The binder covers a patch of helices and loops on tRNA-specific adenosine deaminase from Methanomicrobia, a surface that mixes nonpolar side chains with polar and charged ones. It is a helical minibinder of 91 residues that faces the target mainly with its first and fourth helices. All structures here are predicted, and the binding outcomes are computed from them rather than measured.

The target sequence is: MDRFMKSAIEEATKGLSEGGIPIGSVLVKESRIIGKGHNQRIQKSDPMAHAEIDCLRNAGRIGSYKDTVLYSTLMPCYLCAGAVVQFGIKKVVVGESRTFEGALQ

The starting binder, which is the first parent sequence, is: MSEEERREARRELALAIIRAMLEHLRKDVKAEVEAGRLTLKDVLKIMIEEYIKEHNAAIEKYGVEGLDGLPHEIAAIIRMLKRVLEEVEAQ

Predicted starting complex, target first:
């Protein structure tokens, strides 16, 4: 298993230990994790606090997101997909498999 | 990721959730597993049932909202766990 996906799963379990939904994400640039996050929608009572959003917020202002890869333990919802598109993130790796394979859009 | 890598990631996520649940939420189930009275397939079924209960409770509290409702996220966890169970049972 990819080490970055393993780190996203670690974030998911951290969220679960806090009483939240076990969904985690990491943002990778040049083979380095530059942001981590997990679903905090229950913990913070915040409907916007998706794992991917938390991850991007924790990464902060990095200049360009163009050459980053977002890892998420589950498929991003429409809200998070919008952030990915707006930030120009070209590659999203999802741990949970659905009907779609290959490059994500 | 190949299908094999995705299957591995699903299994690792399911195992991580199982470990956390047994350690913090269901020590009674942990004792049964350690005693050899429950298998990992049994634990997966128990977890699926627990998340179904949480899903139904969320629906009652928040309703069936589309993209941003808590029930949607719980349903995604249930689907992943059911897929892992199906893959294990196909052995």

Is predicted binding gained or reduced with alanine in place of the binder's Leu13? Reduced. In the parent sequence, this first-helix leucine rests against the target's Ile9 and Thr73. With alanine, the binder can no longer be placed reliably, which suggests that a methyl group is too small to fill the space. Leu13 stays.

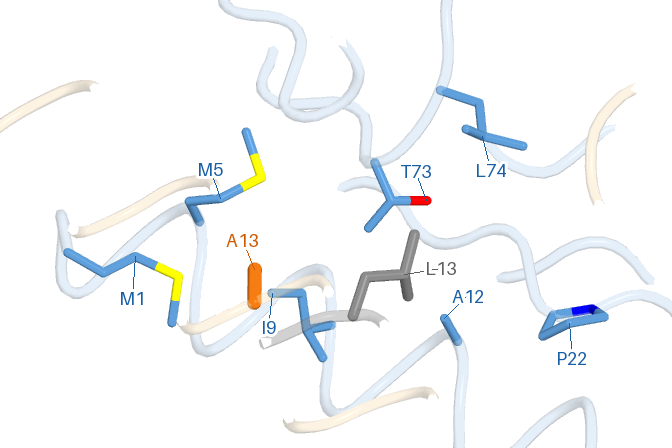
Alanine (orange) in place of Leu13 (gray), laid onto the parent's pose, with target residues including Ile9 and Thr73 in blue. In every panel, a dashed line is a polar contact in that particular model; the text counts only contacts that most of the models share.

Would lysine in place of Asp68 be expected to compromise the binder's hold on the target? Yes, it likely would. Asp68 lies in a binder loop and hydrogen-bonds through its backbone to the target's Arg41, whereas the variant has no dependable placement. Bringing a positive charge near that arginine plausibly repels the loop. Asp68 is retained.

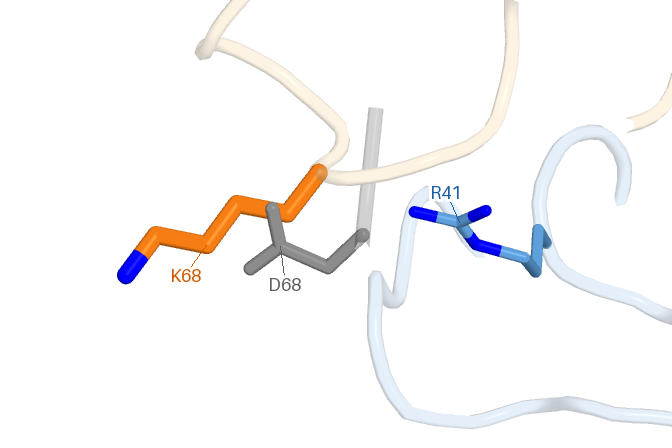
Lysine in place of Asp68, beside the target's Arg41.

What is the net effect on modelled binding of glutamine in place of Gly69? Essentially none. Glycine at this loop position only grazes the target's Arg41, and glutamine does the same, apparently finding no use for its longer side chain. The parent sequence is unchanged.

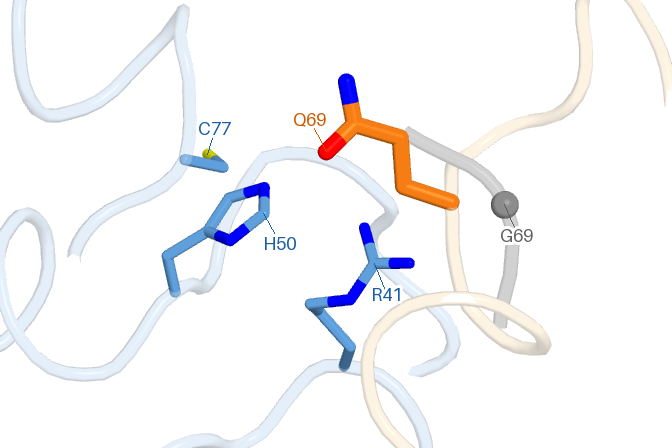
Glutamine in place of Gly69, with the target's Arg41, His50 and Cys77.

A quick check on histidine in place of Leu25: gain, loss, or wash? A predicted gain. Leu25, in the first helix, makes no consistent contact with the target. Histidine lies against the target's Leu16 and hydrogen-bonds to its backbone, so the benefit probably comes from a ring that offers both a packing surface and a polar nitrogen. This variant becomes the parent sequence.

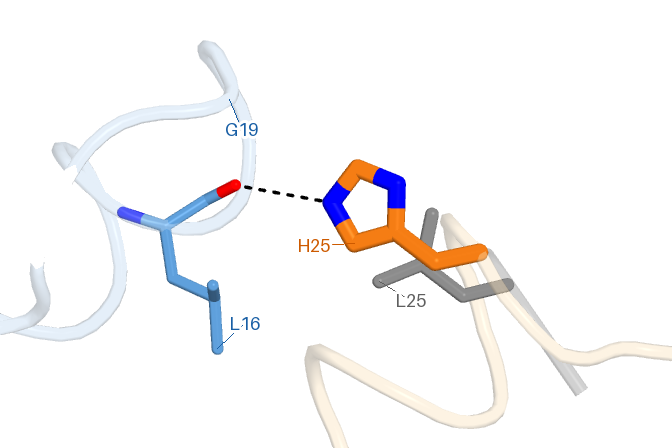
Histidine in place of Leu25, with the target's Leu16 and Gly19.

Does computed binding rise or fall with phenylalanine in place of Ala9? It rises, by a large margin. From the first helix, alanine only brushes the target's Met1, Met5, Ile9 and Gly95. Phenylalanine presses against all of these and also reaches the target's Thr73 and Glu96. The ring appears to fill a largely nonpolar hollow that alanine leaves vacant. Phe9 is carried forward alongside His25.

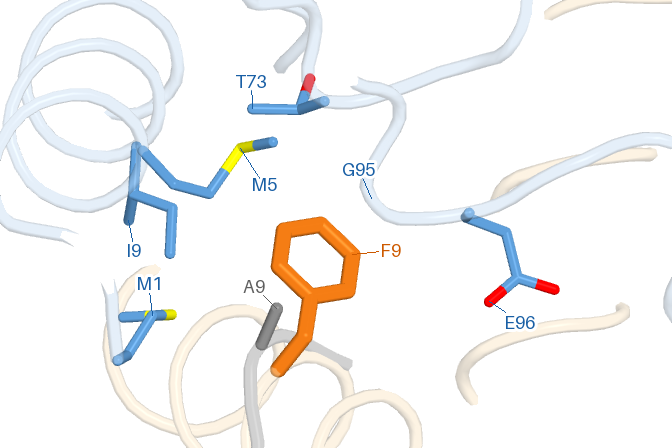
Phenylalanine in place of Ala9, with the target's Met1, Met5, Ile9, Thr73, Gly95 and Glu96.

Is phenylalanine in place of Glu8 likely to loosen the binder's hold? No, the predicted hold stays about the same. Both side chains lean on the target's Met1 from the first helix, so the ring finds no new partner. Elsewhere, the binder's His72 picks up a contact with the target's Phe100, to no evident benefit. Glu8 stays.

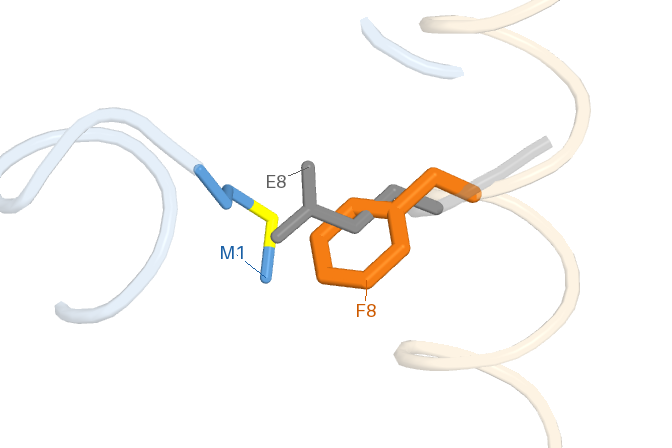
Phenylalanine in place of Glu8, beside the target's Met1.

What happens to predicted binding when the parent sequence takes valine in place of Leu13? There is a large net loss. Leucine sits against the target's Ile9, while the valine variant cannot be positioned with any certainty. Valine is also nonpolar, but it is shorter and less suited to a helix. Together with the alanine result, this suggests that the site needs leucine's reach, and Leu13 is kept.

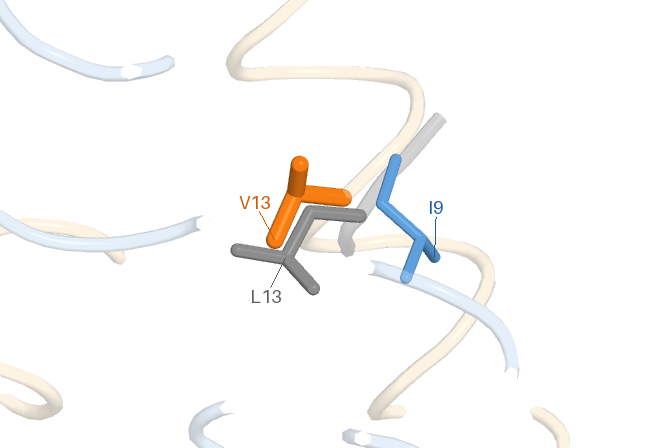
Valine in place of Leu13, beside the target's Ile9.

Tyrosine in place of Ile77: gain, loss, or wash? A large predicted loss. Ile77, in the fourth helix, rests on the target's Pro22. Tyrosine keeps that contact and adds a hydrogen bond to the proline's backbone, while the binder's Asp68 loses touch with the target's Pro47. These contacts do not explain so large a drop, though the bulky ring may disturb how the helix sits. Ile77 remains.

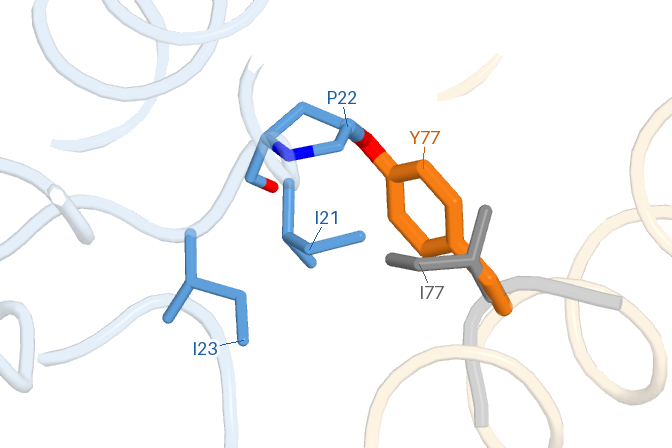
Tyrosine in place of Ile77, with the target's Ile21, Pro22 and Ile23.

Is modelled binding gained or reduced with isoleucine in place of Leu70? Neither; it is about the same. Both isomers meet the target's Ile21 and Ile42 from the fourth helix, and isoleucine also touches its Arg41. The binder's Arg6 gains a hydrogen bond to the backbone of target Gly95, and its Leu67 reaches target Tyr78. Meanwhile, the binder's Asp68 trades target Pro47 for Cys77 and loses its salt bridge to Arg41. The changes may simply cancel, and Leu70 stays.

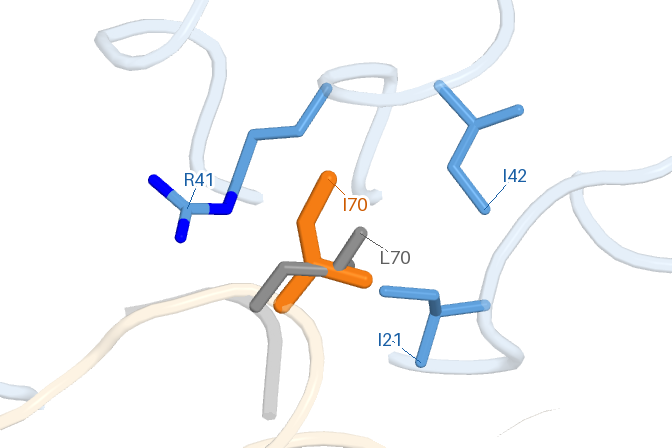
Isoleucine in place of Leu70, with the target's Ile21, Arg41 and Ile42.

Would leucine in place of Ile17 compromise the binder's hold? Unlikely; the hold is predicted to tighten. Isoleucine in this first-helix position contacts the target's Leu16 and Pro22, and leucine adds the target's Thr13, although the binder's Ala20 and Met21 lose contact with Leu16. Moving the branch point farther from the backbone may fit this surface better while also favoring the helix. Leu17 joins the parent sequence.

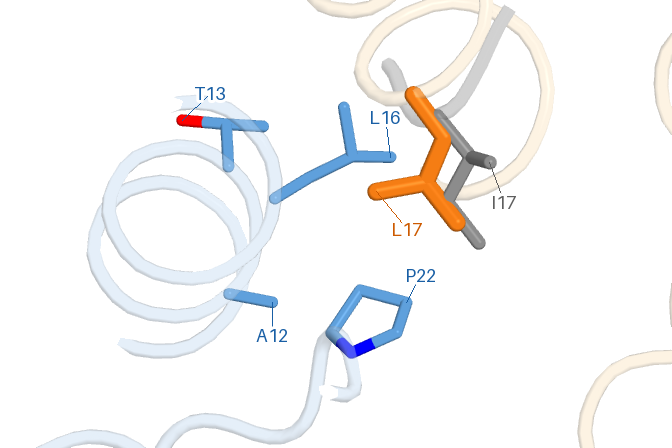
Leucine in place of Ile17, with the target's Ala12, Thr13, Leu16 and Pro22.

What is the net effect of tyrosine in place of Ile74? Computed binding hardly moves. Either residue lies against the target's Ile21 from the fourth helix. New contacts appear between binder Ala20 and target Thr13 and between binder Glu73 and target Ile21, along with a backbone hydrogen bond from binder Leu67 to target Arg41. There seems to be room for a ring here but no reward for one, so Ile74 is retained.

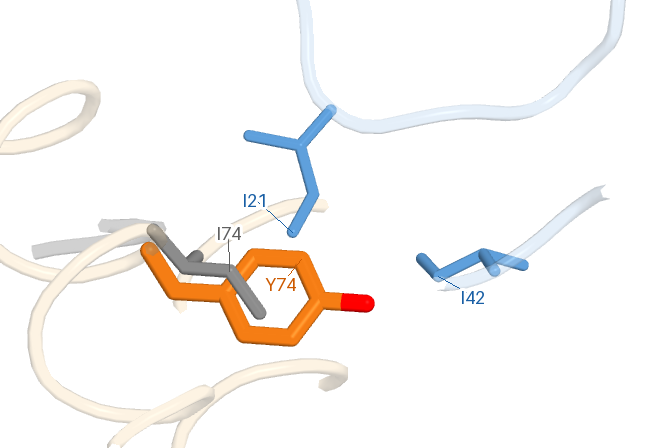
Tyrosine in place of Ile74, with the target's Ile21 and Ile42.

Is leucine in place of Lys30 a gain, a loss, or a wash? A wash, as modelled. This position is in the second helix, and neither side chain engages the target in a lasting way. The binder's His25 gains a hydrogen bond to the backbone of the target's Ser17 without shifting the outcome. Lys30 stays.

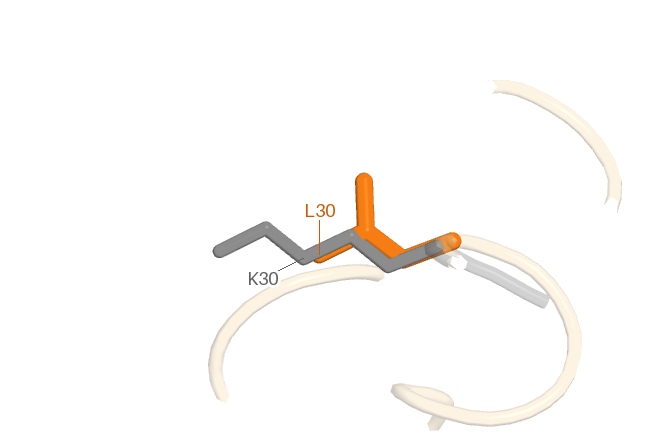
Leucine in place of Lys30, with no target residue near enough to draw.

Does predicted binding strengthen or weaken with leucine in place of Arg6? Neither. Both residues merely skim the target's Gly95 from early in the first helix, so leucine probably has little surface to bury against. A salt bridge appears between the binder's Arg83 and the target's Glu96, with no clear payoff. The parent sequence keeps Arg6.

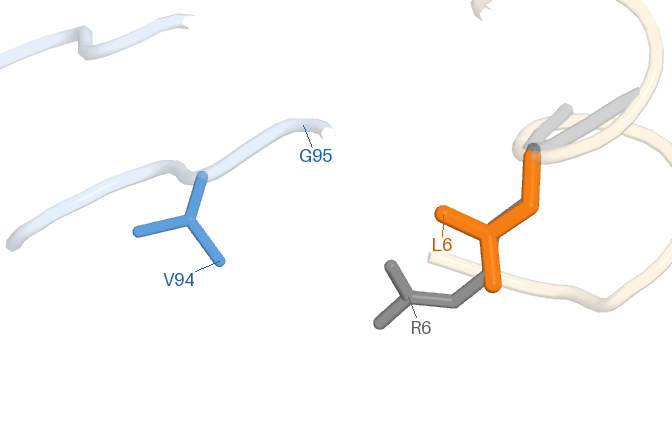
Leucine in place of Arg6, with the target's Val94 and Gly95.

Would arginine in place of Leu17 be likely to weaken the hold? Yes, the predicted hold weakens sharply. Leucine nestles against the target's Thr13, Leu16 and Pro22, whereas arginine leaves the binder without a trustworthy docked position. This mostly nonpolar patch accepts isoleucine and prefers leucine, and it probably cannot accommodate a long side chain whose charge needs water or a partner. Leu17 is kept.

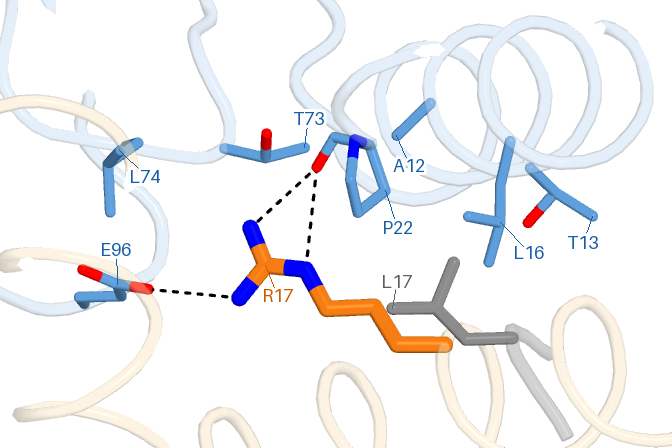
Arginine in place of Leu17, with target residues including Thr13, Leu16 and Pro22.

What does phenylalanine in place of Met80 do to modelled binding overall? Little or nothing. Methionine, in the fourth helix, makes only glancing contact with the target's Glu96, and phenylalanine settles against it more fully. Binder Ala20 and Ile77 gain contacts with target Thr13 and Ile21 respectively, while binder Glu73 loses target Ile23. A charged glutamate may offer little to an aromatic ring. Met80 remains.

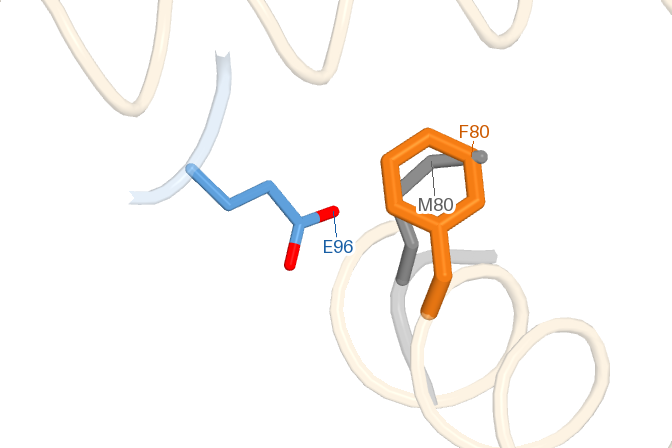
Phenylalanine in place of Met80, beside the target's Glu96.

A quick check on arginine in place of Lys53: gain, loss, or wash? A predicted wash. The substitution preserves the positive charge at a third-helix position where neither residue holds a contact with the target. The binder's Arg10 comes to rest on the target's Glu96, to no apparent effect. Lys53 stays.

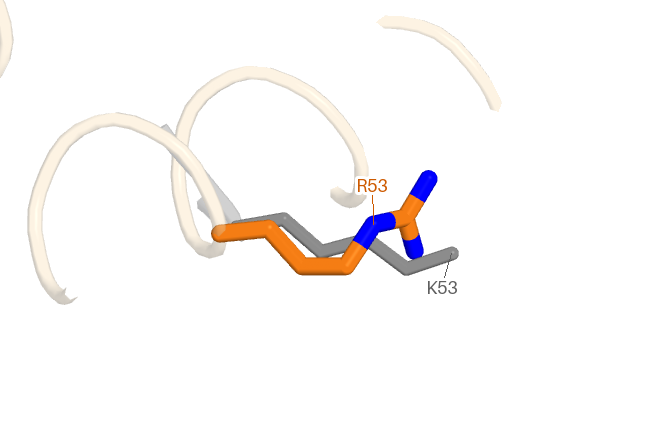
Arginine in place of Lys53, with no target residue close enough to show.

Is computed binding gained or reduced with glutamine in place of Glu73? Neither; it is essentially unchanged. From the fourth helix, glutamate touches the target's Ile23, hydrogen-bonds to its Asn39 and His50, and forms a salt bridge with its Arg41. Glutamine keeps these partners, replaces the salt bridge with a hydrogen bond, and adds packing against the target's Ile21 and Arg41. Binder Arg10 again meets target Glu96. Hydrogen bonding may therefore matter more here than charge. Glu73 is retained.

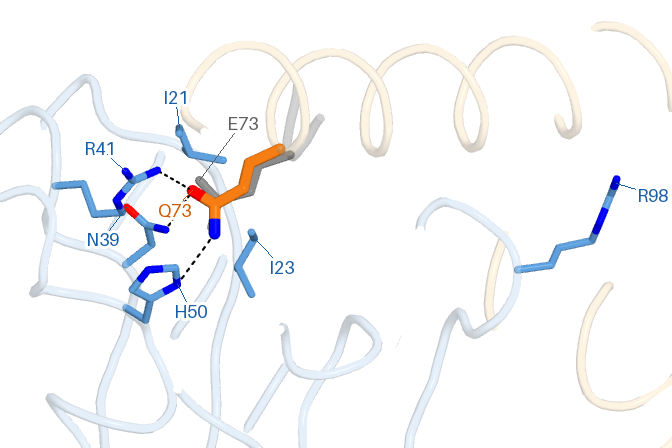
Glutamine in place of Glu73, with target residues including Ile23, Asn39, Arg41 and His50.

The best design overall carries phenylalanine in place of Ala9, leucine in place of Ile17 and histidine in place of Leu25. It is predicted to bind far better than the starting binder, and its interface is modelled with confidence.

Its sequence is: MSEEERREFRRELALALIRAMLEHHRKDVKAEVEAGRLTLKDVLKIMIEEYIKEHNAAIEKYGVEGLDGLPHEIAAIIRMLKRVLEEVEAQ

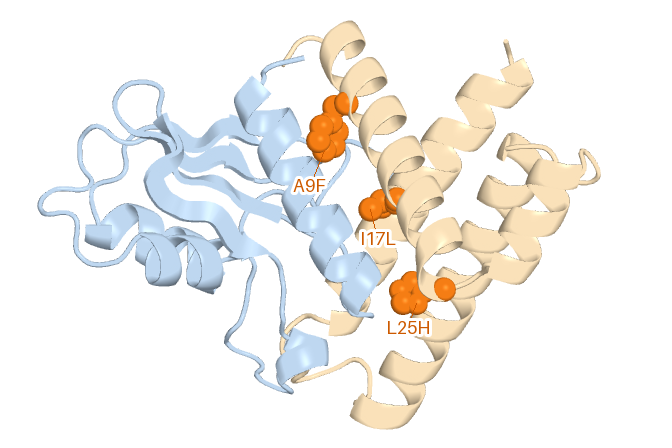
The whole final complex, with the target in pale blue, the binder in pale orange and the side chains that differ from the start as orange spheres.

Against this target, the predictions favor well-fitted nonpolar side chains along the binder's first helix. They call for phenylalanine at position 9 to fill the space by the target's Met1, Met5 and Ile9, leucine at 13 to reach its Ile9, and leucine at 17 to cover its Thr13, Leu16 and Pro22. At position 25 they favor histidine, which both touches the target's Leu16 and hydrogen-bonds to its backbone.

In the binder's fourth helix and the loop before it, the predictions prefer aspartate to lysine at 68, beside the target's Arg41, and isoleucine to tyrosine at 77, over its Pro22. They accept leucine or isoleucine at 70 and isoleucine or tyrosine at 74, both against the target's Ile21. Position 73 can be glutamate or glutamine, either of which engages the target's Asn39, Arg41 and His50.

The predictions argue against shortening the side chain at 13, placing a positive charge at 17 or 68, and putting tyrosine at 77. The substitutions tried at binder positions 6, 8, 30, 53, 69 and 80, at the edge of the interface or away from it, leave predicted binding about where it is, even when new contacts appear.